The binder covers a patch of tRNA adenosine deaminase from Actinomycetes where a loop with exposed backbone lies beside a helix bearing a methionine. Several acidic side chains border this partly hydrophobic surface.

Target sequence: MVSDGEGVVDFVVVAYREEGRWLVETVPRQLGHDLGKLVDLLRQRPGESGSLAFVSVDEDFFYAVRLIGGELRLLLSDVTAATDWPMARDVVKRLELPLPDDDDPVQPAGDLTIFADLGVDPMALAAICDDLDSYPDEMLMQIAARAGFGPQLDDVLP

The starting design is a minibinder of 69 residues: PPLFSREELLAAFARSPEALRLVEERYGGLDAYEVFLELAERFAARYPGGFAFRTPEDVVLFVESYLRQ

The two are predicted to dock like this:
Amino acid sequence: MVSDGEGVVDFVVVAYREEGRWLVETVPRQLGHDLGKLVDLLRQRPGESGSLAFVSVDEDFFYAVRLIGGELRLLLSDVTAATDWPMARDVVKRLELPLPDDDDPVQPAGDLTIFADLGVDPMALAAICDDLDSYPDEMLMQIAARAGFGPQLDDVLP
Amino acid sequence: PPLFSREELLAAFARSPEALRLVEERYGGLDAYEVFLELAERFAARYPGGFAFRTPEDVVLFVESYLRQ
Repeated sequence: MVSDGEGVVDFVVVAYREEGRWLVETVPRQLGHDLGKLVDLLRQRPGESGSLAFVSVDEDFFYAVRLIGGELRLLLSDVTAATDWPMARDVVKRLELPLPDDDDPVQPAGDLTIFADLGVDPMALAAICDDLDSYPDEMLMQIAARAGFGPQLDDVLP
Repeated sequence: PPLFSREELLAAFARSPEALRLVEERYGGLDAYEVFLELAERFAARYPGGFAFRTPEDVVLFVESYLRQ
């Protein structure tokens, strides 16, 4: 794998609503390494329900970012990723959560209510992340389907 | 440490009739703040990595979701 960072990020997508329609687009994968720049990009897309990003990393975990009402909400599908991955560590630090120990189990961390207003029930979101047989794109597709932009996400993912 | 006062949480629950209904149905005799503390303890035992609540309304959504499952 090329070590330029783009090779480890599978995809970065941004979604927002405009005039009652979901718009979903891919953005450069290097943004998956830079939470600050990703947040700046989301600020430029002030949709009706805010804007959000999905970042999938190494077919291993995802993190989700949502900017709504000037407030940043974050979810990490696997908190143990912060042990090895700088971008996951940045998410954990931004959430003001402790970094994981080597003995901690694979589990989600962050804001389970991140998409509750869009119809993604917090306990359903936890269950999606708990399914260790699912890849990040499968988890994100389930989230998008519940939130109402499943078809749009499907159109842009490989 | 608790992120929100008892008063803040109870005010947020007062604005959510469905969440209050579930609290009374499942935990009659406890107020919503006490129910939240009980559920948070159980949830933290399952997910020691931690979760974030940004607003009292997020707590209301968490409790409602937990009790509905």

Binder residues 47 to 52 run along the target loop from Q107 to L112, while F43 on the binder's third helix and F62, S65 and Y66 on its fourth gather around target M123. None of these binders has been made or assayed, so all structures and binding effects are predictions.

## Mutant 1: Y47K

The Y47K mutant is predicted to lose affinity relative to the starting design. Binder Y47, just past the third helix, rests against target P108 and hydrogen bonds to D130. With lysine, the binder cannot be placed reliably. A positive charge might seem suited to D130, but it probably cannot replace a ring that supplies both packing and a hydrogen bond.

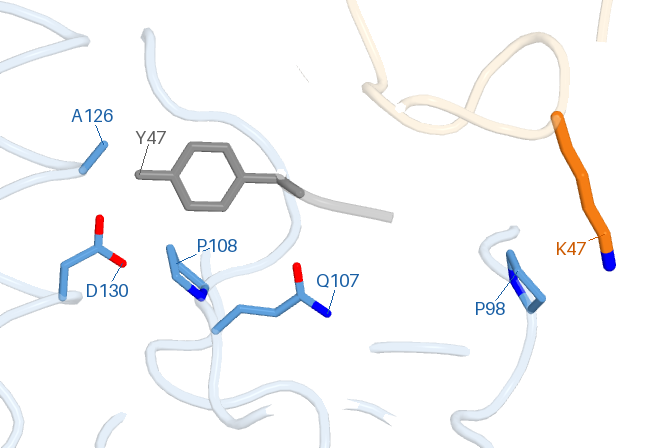
Y47K overlaid on the earlier design's pose, with the old side chain gray, the new one orange, and target residues including P108 and D130 blue. In every panel, a dashed line is a polar contact in that particular model; the text counts only contacts that most of the models share.

## Mutant 2: S65D

With S65D on the binder, predicted affinity falls far below that of the start. The serine hydrogen bonds to target D121 and to the backbone of M123. The mutant has no dependable bound structure, but putting a carboxylate beside D121 would plausibly turn an attraction into a repulsion.

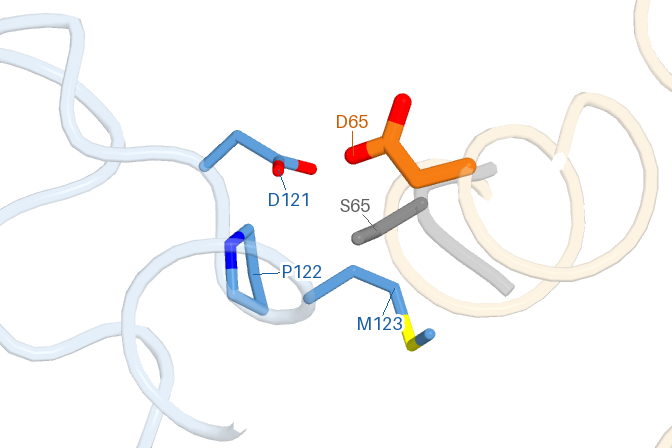
S65D beside target D121, P122 and M123.

## Mutant 3: Y66L

The binder bearing Y66L is expected to engage the target less tightly than the start does. Y66 is among the binder's rings around target M123. Where leucine would sit is uncertain, though it may cover the methionine less well than a broad aromatic face.

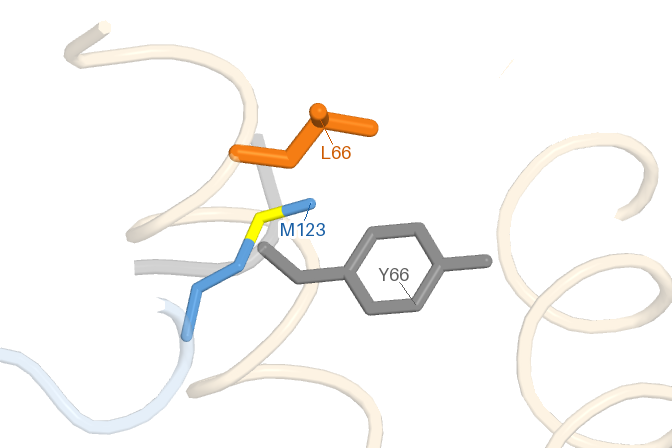
Y66L beside target M123.

## Mutant 4: F51L

Next to the starting design, the F51L mutant is modelled to bind far worse. In the binder's loop, F51 lies against target P108, A109 and L112. No trustworthy complex emerges with leucine, which suggests that this position needs the ring's size or shape as well as its hydrophobicity.

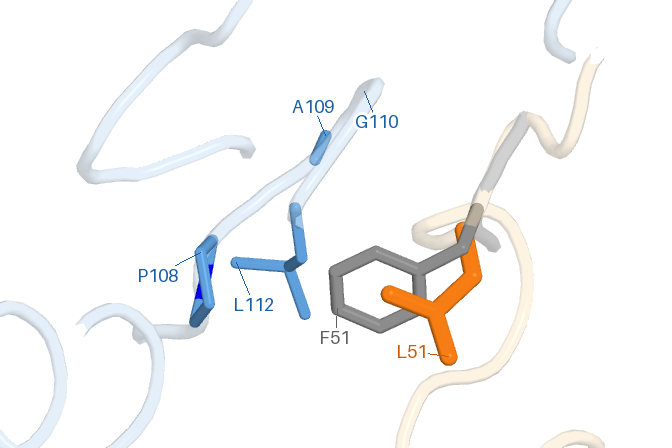
F51L with target P108, A109, G110 and L112.

## Mutant 5: P48S

Computationally, the binder carrying P48S compares very unfavorably with the start. Binder P48 touches target Q107, and the mutant's placement is unresolved. So modest a contact hardly explains the loss. Proline also restricts the backbone, so serine may loosen the loop that presents the neighboring side chains.

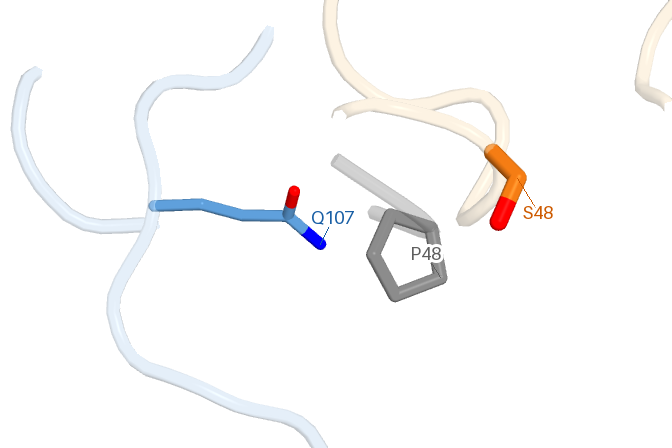
P48S beside target Q107.

## Mutant 6: A52Y

In predicted binding, the A52Y mutant underperforms the start by a wide margin. Binder A52 makes a main-chain hydrogen bond with the backbone of target G110. Tyrosine could make the same bond in principle, but its bulk may keep the chains apart. There is no reliable pose to confirm this.

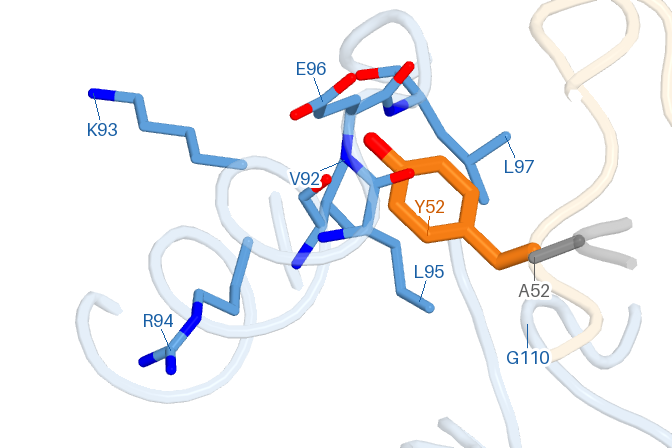
A52Y overlaid on the earlier design's pose, with target V92 through L97 and G110.

## Mutant 7: S65H

The S65H mutant is predicted to have far less affinity than the start, and its bound arrangement is uncertain. Serine fits closely against target D121, P122 and M123. Histidine avoids the negative charge of aspartate, but its ring is probably too large to reproduce serine's hydrogen bonds there.

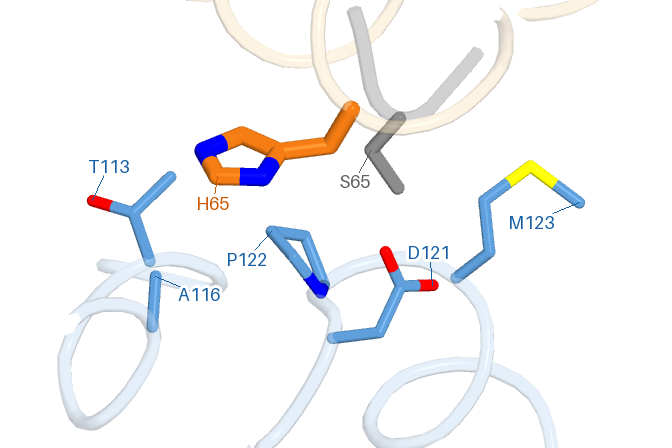
S65H among target T113, A116, D121, P122 and M123.

## Mutant 8: D58I

With D58I on the binder, computed affinity drops steeply from that of the start. D58, on the binder's fourth helix, sits near the like charge of target D111 but also touches and hydrogen bonds to T113. Isoleucine removes both the charge and the bonding group, and yields no convincing complex. Losing the polar contact may cost more than relieving the repulsion returns.

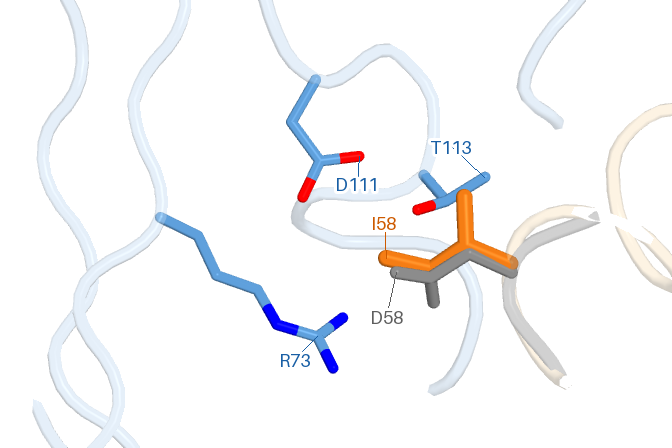
D58I overlaid on the earlier design's pose, with target R73, D111 and T113.

## Mutant 9: G49Y

The binder bearing G49Y is predicted to engage the target more tightly than the start does. Glycine offers only a backbone hydrogen bond to target Q107. Tyrosine reaches target V79, L97, P98, D104, Q107 and A109, hydrogen bonds to D104, and pairs its backbone with that of G110. Binder F51 also gains a backbone bond to G110 and contact with G110 and D111.

The ring appears to fill unused surface while the loop settles against the target's main chain. G49Y is carried forward in the best design so far.

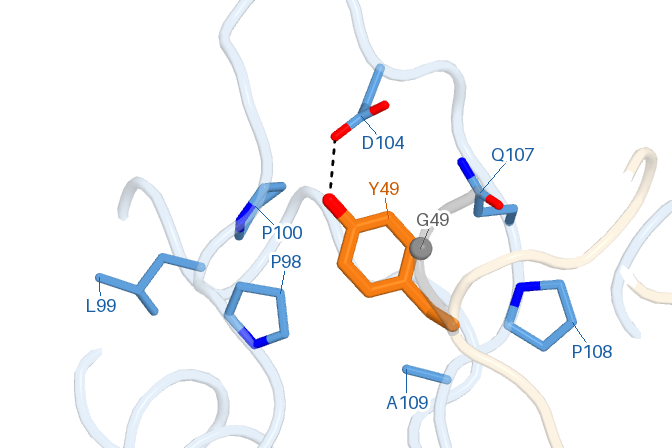
G49Y with target residues including P98, D104, Q107 and A109.

## Mutant 10: R46Y

Next to the best design so far, the R46Y mutant is expected to bind worse. R46, on the binder's third helix, forms a salt bridge with target D130, whereas tyrosine only grazes target Q107. The lost charge pair is the likely cause.

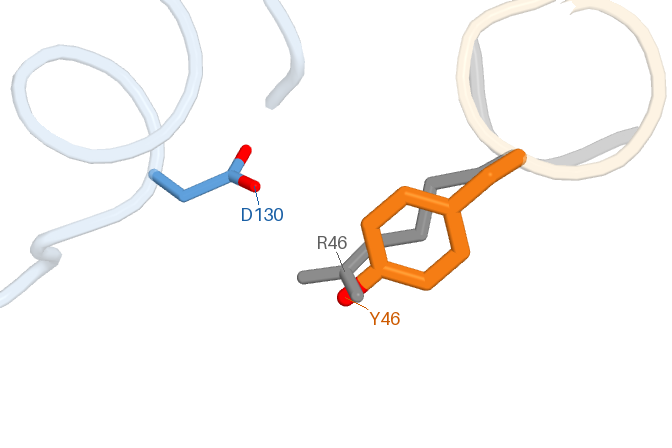
R46Y beside target D130.

## Mutant 11: G50S

Computationally, the binder carrying G50S compares favorably with the best design so far. Glycine at this loop position makes only glancing contact with target P108 and G110. Serine hydrogen bonds to the backbone of P108 and rests against L112, probably fastening the loop at one more point with little added bulk. G50S is kept alongside G49Y.

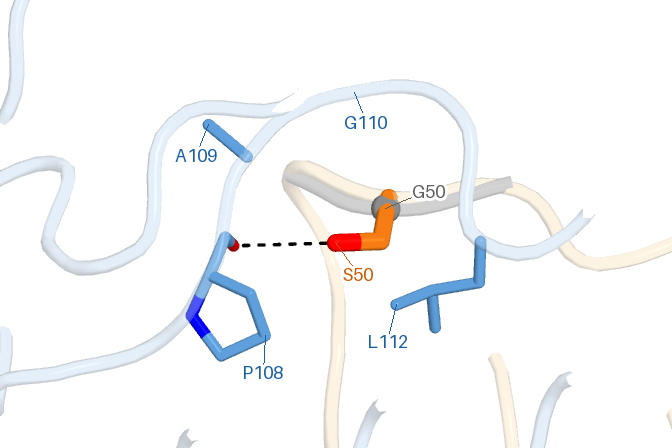
G50S with target P108, A109, G110 and L112.

## Mutant 12: S50N

The S50N mutant's predicted binding falls short of the best design so far. Asparagine touches target P108, A109 and L112, and its hydrogen bond goes to the backbone of G110 instead of P108. Meanwhile, binder Y49 loses contact with target P98 and P100. The larger side chain seems to gain its own contacts at its neighbor's expense.

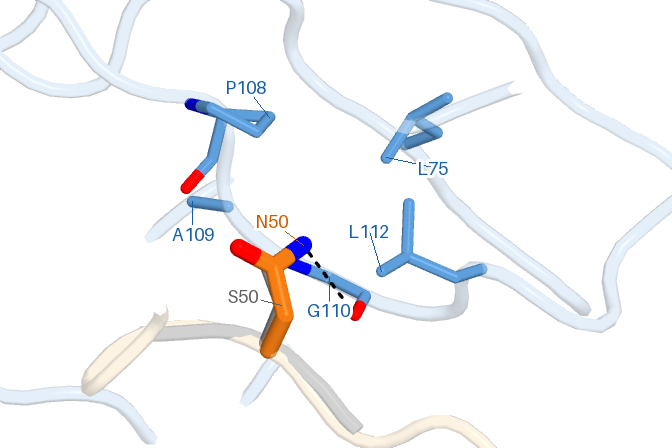
S50N with target L75, P108, A109, G110 and L112.

## Mutant 13: F51T

The F51T mutant is predicted to lose a great deal of affinity relative to the best design so far. Binder F51 now makes backbone hydrogen bonds with target G110 and L112 and lies against G110 and D111. Threonine, like leucine earlier, leaves the binder without a dependable placement. The ring may help hold the loop in the shape those bonds require.

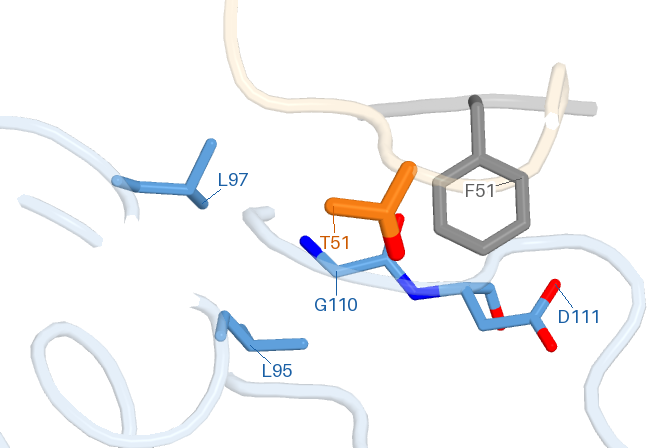
F51T with target L95, L97, G110 and D111.

## Mutant 14: F62M

With F62M on the binder, modelled affinity decreases relative to the best design so far. Phenylalanine leans on target M123, while methionine instead meets L112, T113 and P122. Binder R54 and L61 gain packing, but D58 comes near the like charge of target D111. Binder F43 also loses target L112, and Y47 loses both P108 and its hydrogen bond to D130. The interface apparently shifts in a way the new contacts do not repay.

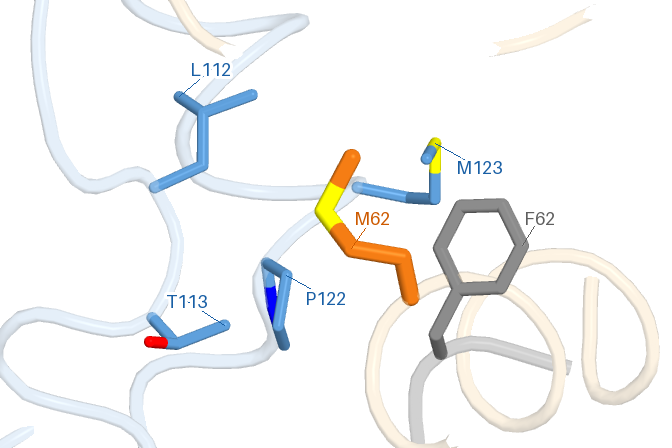
F62M among target L112, T113, P122 and M123.

## Mutant 15: F43L

The binder bearing F43L is expected to hold the target less tightly than the best design so far does. Binder F43 spans target L112 and M123, whereas leucine makes no lasting contact. Binder Y47 picks up M123 and F53 picks up T113, but Y47 leaves P108 and A126, the R46 salt bridge to D130 breaks, and D58 approaches D111. The ring probably helps seat the whole third helix.

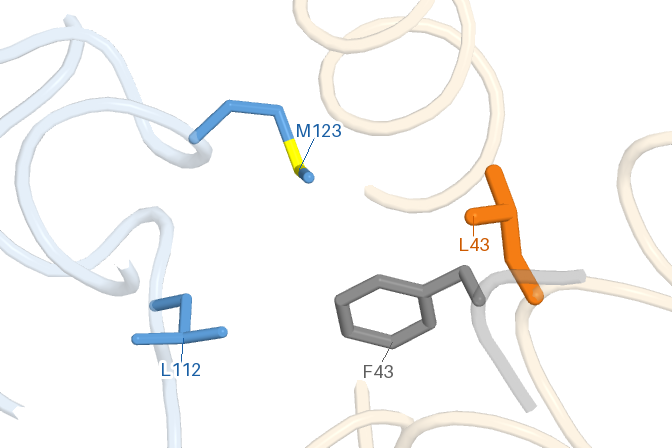
F43L beside target L112 and M123.

## Mutant 16: S65D

Next to the best design so far, S65D, now combined with Y49 and S50, is predicted to bind worse. Like serine, aspartate touches target D121 and M123 and hydrogen bonds to the M123 backbone, but it brings a negative charge close to D121. Binder L61 loses contact with target P122, and Q69 loses its bond to the M123 backbone. This supports the repulsion inferred for the same edit in the starting design.

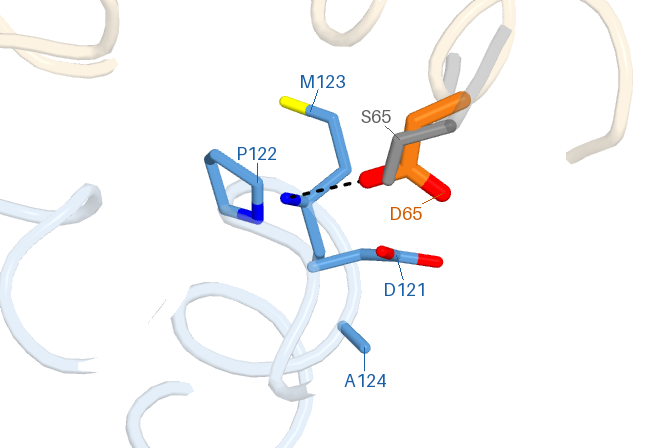
S65D with target D121, P122, M123 and A124.

## Mutant 17: Y49G

Computationally, the binder carrying Y49G fares far worse than the best design so far. Restoring glycine removes the ring that contacts target V79, P98, P100, Q107 and A109, along with the hydrogen bond to D104, and no reliable complex remains. Binder S50 is still present, so it seems unable to secure the loop without the tyrosine.

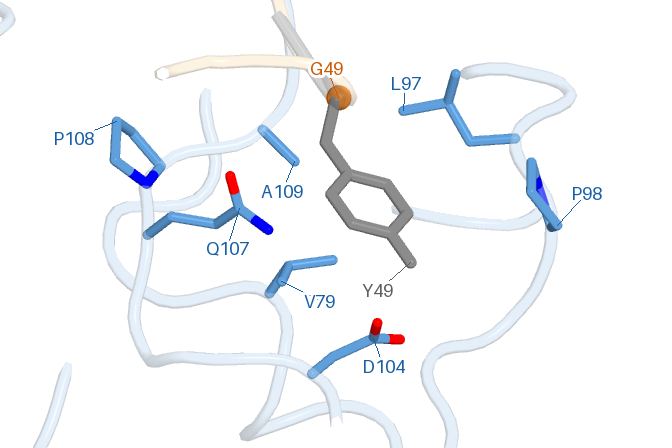
Y49G with target residues including V79, P98, D104 and Q107.

## Mutant 18: S65A

In modelled binding, the S65A mutant underperforms the best design so far. Alanine still touches target D121 and M123 but lacks serine's hydrogen bond to the M123 backbone, and binder Q69 loses its bond there too. Taken with aspartate and histidine, this suggests a position suited to a small, neutral side chain that can hydrogen bond.

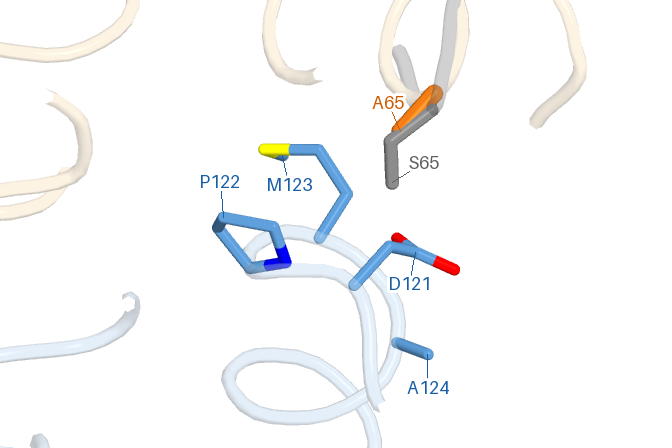
S65A with target D121, P122, M123 and A124.

## What the target wants

The best design overall is G49Y/G50S, predicted to bind far better than the start and with a confidently modelled interface.

Final sequence: PPLFSREELLAAFARSPEALRLVEERYGGLDAYEVFLELAERFAARYPYSFAFRTPEDVVLFVESYLRQ

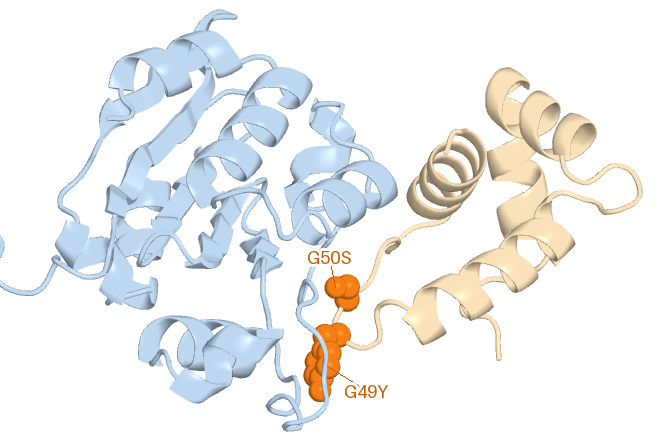
The final complex, with the target pale blue, the binder pale orange, and the side chains changed by G49Y/G50S as orange spheres.

The predictions favor a binder loop that hydrogen bonds along the target backbone from P108 to L112. Within that loop they favor tyrosine at 49 to cover the surface around target V79 and P98 and bond to D104, serine at 50, and phenylalanine at 51. Proline at 48 and a small residue at 52 probably preserve its fit.

Around target M123, the predictions prefer aromatic rings at binder positions 43, 62 and 66 to the aliphatic replacements tried, with serine at 65 to reach the backbone. Target D130 is well served by binder R46 and Y47. Binder D58 is preferred to isoleucine in the starting design, although it is not among the final contacts.

The changes to avoid, on these predictions, are trading interface rings for nonaromatic side chains, adding bulk at binder positions 52 or 65 or going beyond serine at 50, giving up the polar contacts to target D130, and placing a negative charge beside target D121.